# Reshaping a nanobody against a response regulator domain

The target, from a response regulatory domain-containing protein: MKKKLNCVLLVDDDKGTNFINQMIIKKADVAERIQTVLNGREALDFITNKGKYESAGDVFPQPMLTLLDINMPVMDGWEFLEAYHALEEHQKGKIIIVMLTTSLNPDDKTRAEGISEVSDFKNKPLSHEAFADIIKTHFPECF

The starting nanobody (VHH): EVQLVESGGGVVQPGGSLRLSCVASRISVSITPTAWYRQTPGNQRDWLATIARSGIIGYADSVKGRFTVSRDNAKNTVYLQMNSLRPEDTALYYCRDFRYNYWGQGTLVTVSS

The predicted pose of the binder on its target:
């Protein structure tokens, strides 16, 4: 039996995109939990067990993988990364962060490549093949 | 070029029903996830429902139980059956392709007495 990720965090304000990404991840059968949040603040709260995730214990495990959209209300992907960078190392865990973007803005790709916390960068929309590549690259124990 | 053309919008009284169609060209609805969204003036598009490639369908809570998505691969068409319509369902309705991220031009639904 292959090893599963504890949690994959989907950070995107588009509920339609979140639904499709959940289906892709479920079909790959590599995660015990899929958590969806709608902006960077909710993502940060989930990761740090604050806000509505406070006192969560085992209910809200730190994600091993975060799929992060750039453009979101309240706190966008870049603002999230700045706040995430400022966290203490024990708060970050060993989270693999993959940014999802359209291919229409090459400045976003260049900017993401300069951020040490970003492990990978993929085009939206996510495909089965792109997700399999993420897992093979960053979590080979799941294969 | 991939095109999505919505049709079937119109004026209906509260409690009424409408069926919207989204006809795709140059892409097959059998292999691309397709979704319905709606938009009122001054607001962002709201997700309503998606049919995945597998045929699994997700619905937004606001329309679950009233709206039904179906797909006809032979006609290359995705439908949105809307029942028990309410004035707040008045909006411009769009279909969207998730493989190439195309949107249709929209079809207007007006629910008023």
């Amino acid at each position: 039996m292959k090893k599963k990720l504890n949690c994959v965090l989907l950070v995107d304000d588009d509920k339609g995109t979140n639904f499709i990404n959940q289906m892709i991840i479920k079909k790959a059968d590599v995660a015990e939990r899929i958590q969806t949040v709608l902006n960077g603040r909710e993502a940060l709260d989930f990761i740090t067990n604050k806000g509505k995730y406070e006192s969560a214990g085992d209910v809200f495990p730190q994600p091993m993988l975060t799929l992060l959209d750039i453009n979101m209300p309240v706190m966008d992907g870049w603002e999230f990364l700045e706040a995430y960078h400022a966290l203490e190392e024990h708060q970050k865990g060993k989270i693999i962060i993959v940014m999802l973007t359209t291919s229409l803005n090459p400045d976003d790709k260049t900017r993401a490549e300069g951020i040490s916390e970003v492990s990978d960068f993929k085009n939206k929309p996510l495909s089965h093949e792109a997700f399999a590549d993420i897992i093979k690259t960053h979590f080979p124990e799941c294969f | 070029e991939v095109q999505l053309v919505e049709s079937g919008g119109g004026v209906v009284q509260p409690g009424g029903s409408l069926r919207l169609s989204c006809v795709a060209s140059r892409i097959s609805v059998s292999i691309t996830p397709t979704a319905w969204y709606r938009q009122t003036p001054g607001n962002q598009r709201d997700w309503l429902a998606t049919i995945a490639r597998s045929g699994i369908i997700g619905y937004a809570d606001s329309v679950k139980g009233r709206f039904t998505v179906s797909r006809d691969n032979a006609k290359n068409t995705v439908y949105l059956q809307m029942n028990s319509l309410r004035p707040e369902d008045t909006a411009l309705y769009y279909c969207r392709d998730f493989r190439y991220n195309y949107w249709g031009q929209g079809t207007l639904v007006t629910v008023s007495s």

The site is a helix carrying target Lys15, Gly16, Thr17, Phe19, Ile20 and Met23, with Asp14 and Pro125 in nearby loops. The nanobody covers the helix with Pro33 (CDR1), Trp47 (framework), Thr50 and Ile56 (CDR2), and Phe98 (CDR3), while its Tyr37 and Arg96 hold target Asp14. Numbering is sequential along each chain, not by an antibody scheme.

All structures and outcomes here are model predictions, plausible but untested by experiment. Each variant is compared with the parent, the best design so far.

## 1. I56L

I56L comes out far behind in the prediction. The binder's Ile56 rests against target Met23, but with leucine no reliable complex emerges. The two are isomers, so shape may matter more than hydrophobicity here.

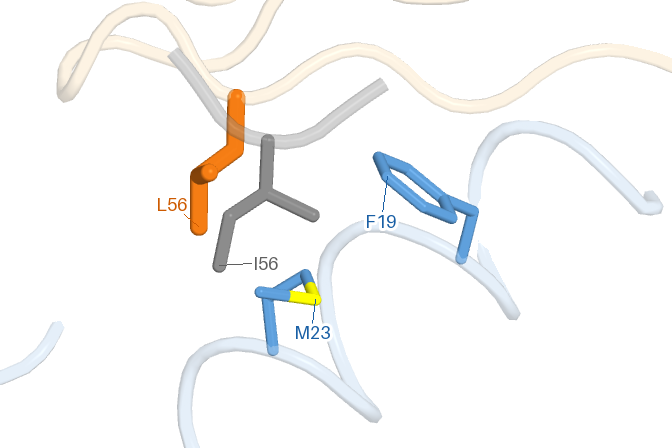
I56L with target Phe19 and Met23; in close-ups the old side chain is gray, the new one orange and target residues blue. Here and below, any dashes link polar atoms that lie close in one sampled model; the discussion ignores those that don't recur across predictions.

## 2. P33L+A52K+R99H

P33L+A52K+R99H is expected to be a much weaker binder. In the parent, Pro33 lies on target Ile20, Ala52 grazes Ile20 and Met23, and Arg99 brushes Pro125. The variant cannot be placed confidently, and no single substitution can be blamed.

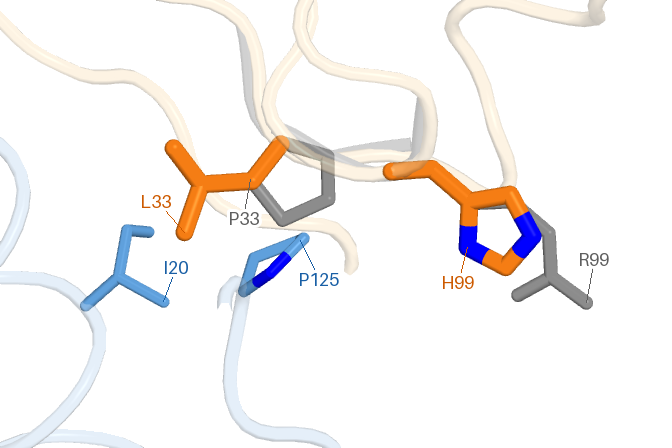
R99H and P33L, overlaid on the parent's pose, with target Ile20 and Pro125.

## 3. F98P

With F98P, the prediction falls far behind. The binder's Phe98 covers target Gly16, Thr17 and Ile20. Proline removes that broad ring and constrains the CDR3 backbone, either of which could explain why the pose becomes uncertain.

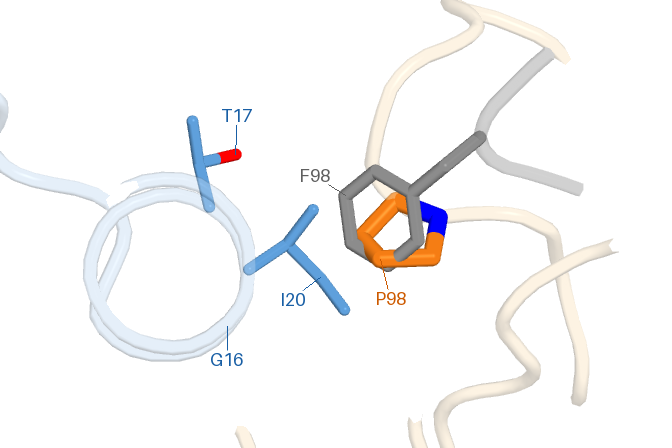
F98P with target Gly16, Thr17 and Ile20.

## 4. R53P

R53P comes out ahead in the prediction and becomes the parent. Neither residue at this CDR2 position touches the target consistently, so contacts do not explain the gain. Proline may stiffen the loop in a useful shape.

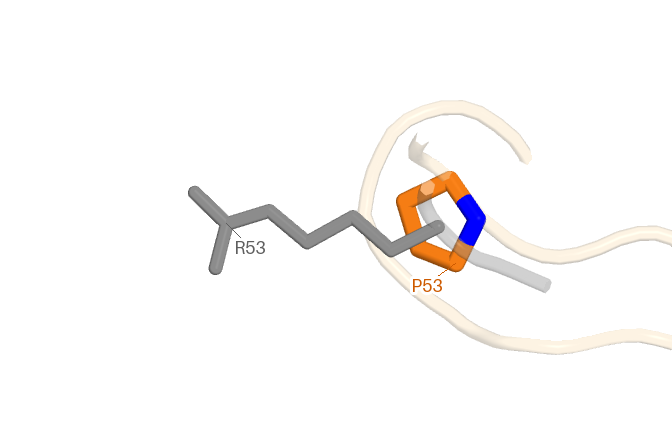
R53P, with no target residue close enough to draw.

## 5. F98P

On the new parent, F98P is again expected to bind far more weakly. The ring that lay against target Gly16 and Ile20 is gone, and no dependable pose remains. Pro53 does not compensate.

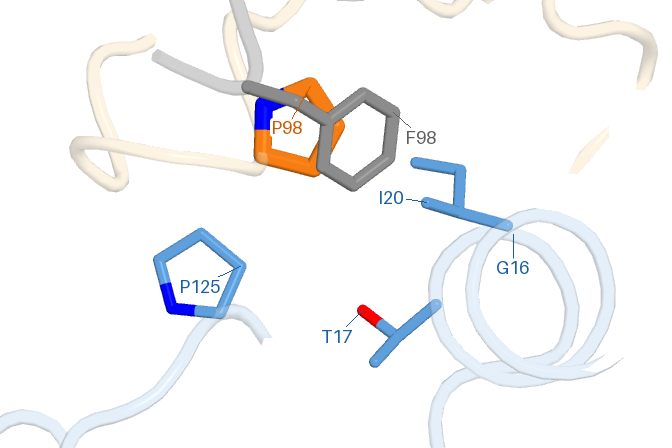
F98P with target Gly16, Thr17, Ile20 and Pro125.

## 6. I57L

I57L comes out level in the prediction, and the parent stays. Both side chains only skim target Phe19, so their difference in shape probably matters little to the interface.

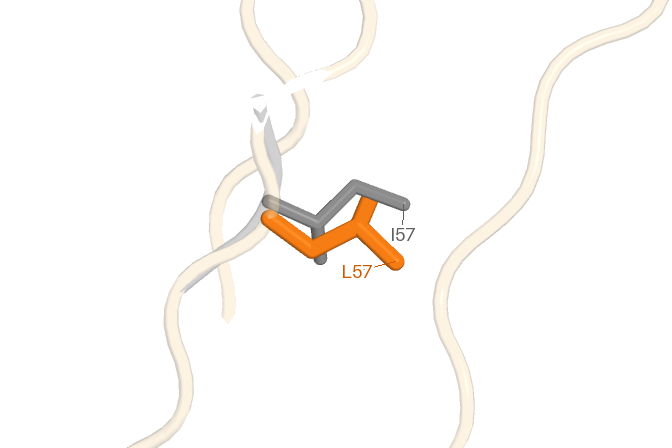
I57L, with no target residue near enough to show.

## 7. R96T

A much weaker binder is expected from R96T. The binder's Arg96 forms a salt bridge with target Asp14, and threonine has neither the charge nor the reach to replace it. The complex becomes uncertain, suggesting that this pair anchors it.

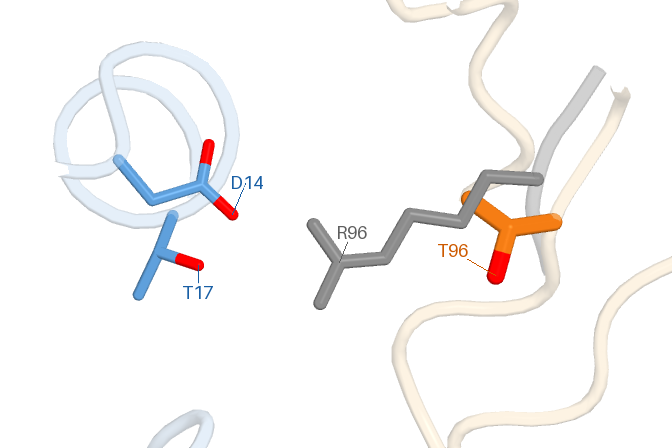
R96T with target Asp14 and Thr17.

## 8. A52E

A52E leaves predicted binding about unchanged and is not kept. The binder's Ala52 sits against target Met23; glutamate reaches Ile20 too, but the binder's Ile56 loses its hold on Met23. The gain and loss may cancel.

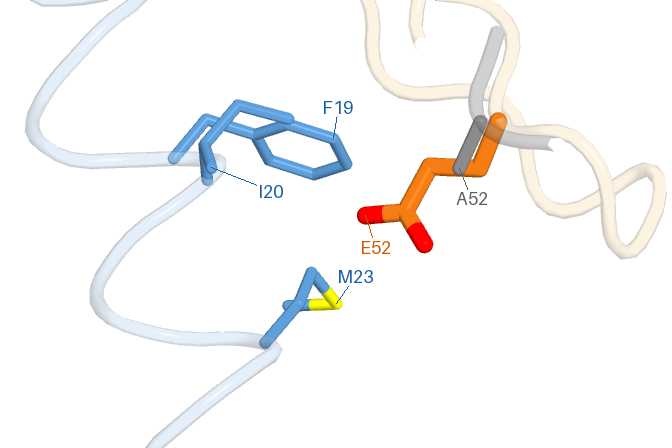
A52E with target Phe19, Ile20 and Met23.

## 9. I31D+A52L+R99W

I31D+A52L+R99W is expected to be a stronger binder, and all three substitutions carry forward. Leu52 keeps alanine's contact with target Met23 and adds Phe19, although the binder's Ile56 again loses its packing on Met23. Trp99 lies against target Ile20 and Pro125, where arginine had no lasting contact. Binder position 31 stays clear of the target with either residue. Covering more hydrophobic surface plausibly helps, but the credit cannot be divided.

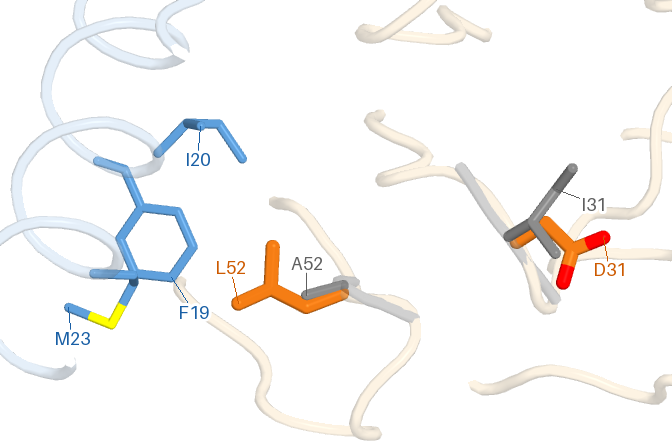
A52L and I31D with target Phe19, Ile20 and Met23.

## 10. I57T+G58L+F98E

The prediction puts I57T+G58L+F98E far behind, with no trustworthy pose. The parent's Ile57 and Gly58 lightly touch target Phe19, while its Phe98 covers Gly16, Thr17 and Ile20. A carboxylate seems ill suited to that uncharged patch, though the CDR2 substitutions could also be responsible.

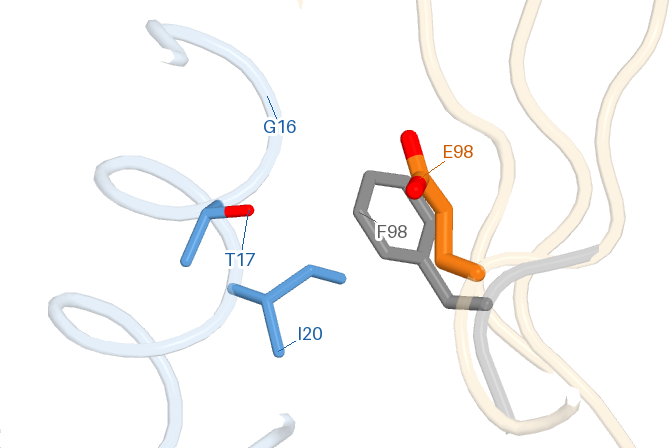
F98E, overlaid on the parent's pose, with target Gly16, Thr17 and Ile20.

## 11. W99K

W99K ties with the parent in the prediction, so tryptophan stays. Lysine gives up the packing on target Ile20 and Pro125 at no clear cost. This suggests that Trp99 was not the main source of the gain in variant 9.

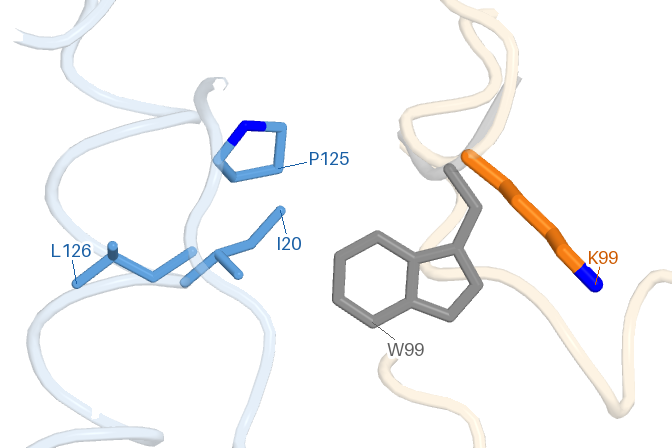
W99K with target Ile20, Pro125 and Leu126.

## 12. I57L

On this parent, I57L is expected to bind about equally well and is not adopted. Leucine, like isoleucine, makes only glancing contact with target Phe19, as befits a peripheral position.

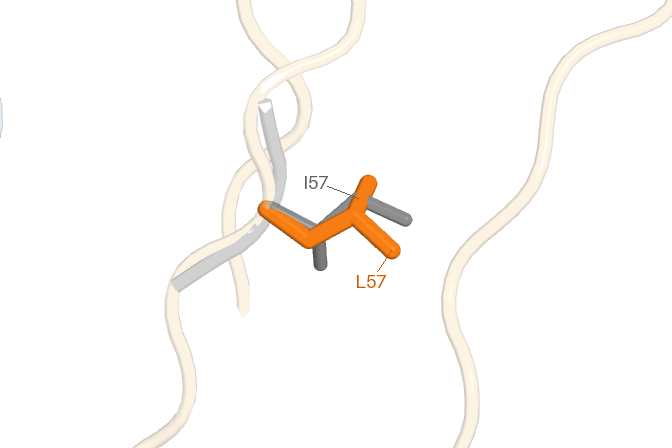
I57L, with no target residue within drawing range.

## 13. F98H

F98H comes out ahead in the prediction, giving a new parent. Phenylalanine lies across target Gly16, Thr17 and Ile20; histidine keeps Ile20 and exchanges the other two for Pro125. A smaller, more polar ring that is still flat may fit better between the target's helix and loop.

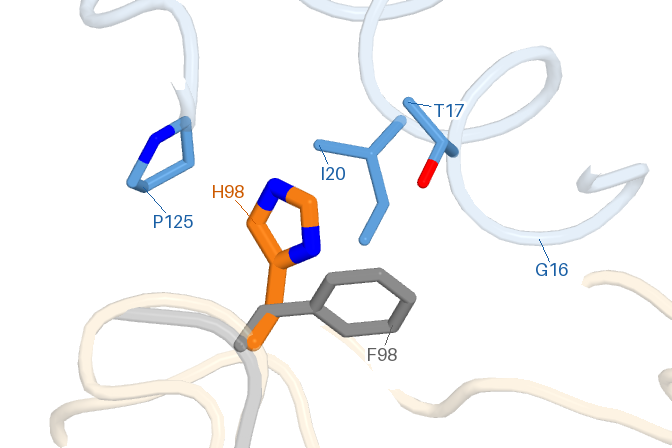
F98H with target Gly16, Thr17, Ile20 and Pro125.

## 14. G58P

G58P is expected to be a far weaker binder. Proline presses on target Phe19, which glycine only grazed, and the binder's Trp47 and Thr50 both lose that ring. Elsewhere, binder Gln44 gains a hydrogen bond to target Asp13 and packs against Pro73, and binder Arg96 hydrogen-bonds to target Thr17. These additions may reflect a shifted pose, and they do not offset the loss.

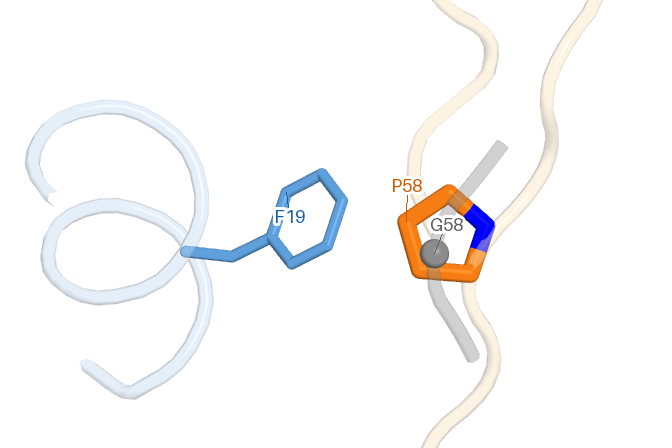
G58P with target Phe19.

## 15. G58S

G58S comes out behind in the prediction, though by less than proline. Even serine's small side chain meets target Phe19, and the binder's Trp47 again loses contact with it. Glycine appears to leave the space that this pairing needs.

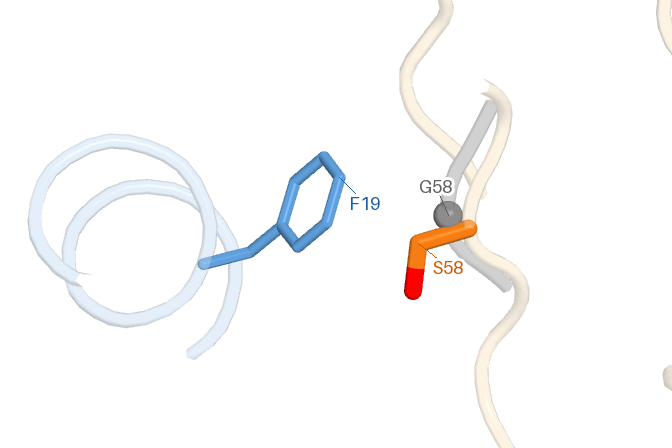
G58S with target Phe19.

## 16. G58H

For G58H, much weaker binding is expected. Histidine also packs against target Phe19 at the expense of binder Trp47, and binder Leu52 comes off target Met23 as well. The larger side chain seems to spread the disturbance further.

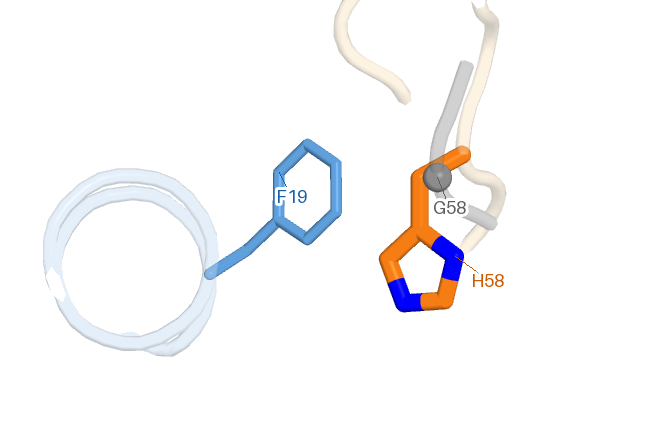
G58H with target Phe19.

## 17. I56V

I56V makes no real difference to the prediction, and the parent is retained. The binder's Ile56 now only brushes target Phe19 and Met23, so valine's lack of contact forfeits little. Valine also keeps the beta branch that leucine lacked in variant 1, which may matter, although the parents differ.

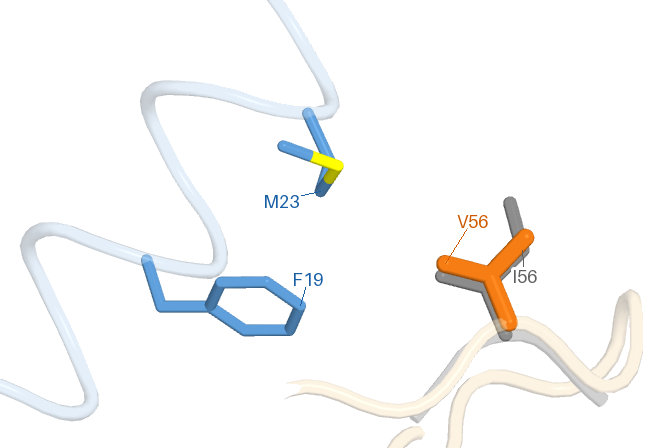
I56V with target Phe19 and Met23.

## 18. P33I+I56L+H98E

P33I+I56L+H98E comes out far behind in the prediction. Ile33 keeps proline's contact with target Ile20, and Leu56 settles more firmly on Met23. However, Glu98 retains only Ile20, losing Pro125, and the binder's Leu52 leaves target Phe19. Losing the ring at position 98 is one plausible cause and Leu56 another, but this variant cannot separate the three substitutions.

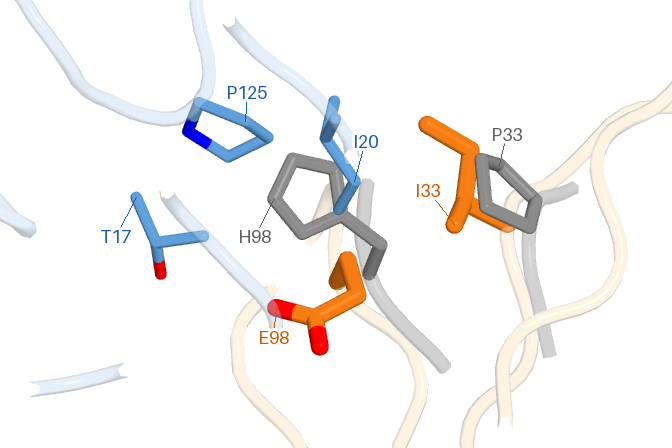
H98E and P33I with target Thr17, Ile20 and Pro125.

## The resulting design

The best design overall is variant 13: EVQLVESGGGVVQPGGSLRLSCVASRISVSDTPTAWYRQTPGNQRDWLATILPSGIIGYADSVKGRFTVSRDNAKNTVYLQMNSLRPEDTALYYCRDHWYNYWGQGTLVTVSS

It carries I31D+A52L+R53P+F98H+R99W and is expected to be a much stronger binder than the start, with a confidently modelled interface.

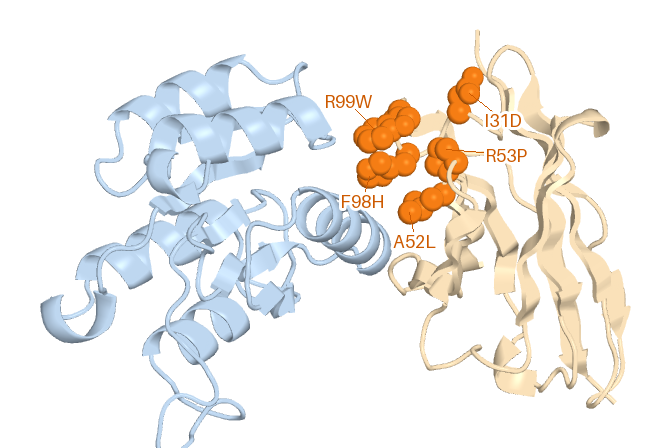
The whole final complex, with the target pale blue, the binder pale orange and side chains that differ from the start as orange spheres.

## What this target wants

The predictions favor a polar anchor beside a snugly covered hydrophobic helix. Target Asp14 takes a salt bridge from binder Arg96, which appears to need its length and positive charge, and a hydrogen bond from Tyr37. On the helix, binder Trp47 covers target Lys15, Gly16 and Phe19; Thr50 meets Phe19 and Ile20; and Pro33 rests on Ile20. These contacts are present in both the starting and final designs, although Tyr37, Trp47 and Thr50 were never varied.

At binder position 98 the predictions favor a flat ring, preferably histidine, against target Ile20 and Pro125. Leucine at 52 suits target Phe19 and Met23, though it was never tested alone, and proline at 53 seems to help indirectly. Binder Trp99 reaches target Pro125 and Ser127, but lysine did as well when tried. Position 57 accepts isoleucine or leucine, and 56 isoleucine or valine.

The predictions argue against shortening Arg96 to threonine, putting proline at 98 or leucine at 56, and, less certainly, placing glutamate at 98. They also favor keeping glycine at 58: each side chain tried there alone gains a contact with target Phe19 but costs binder Trp47 its own.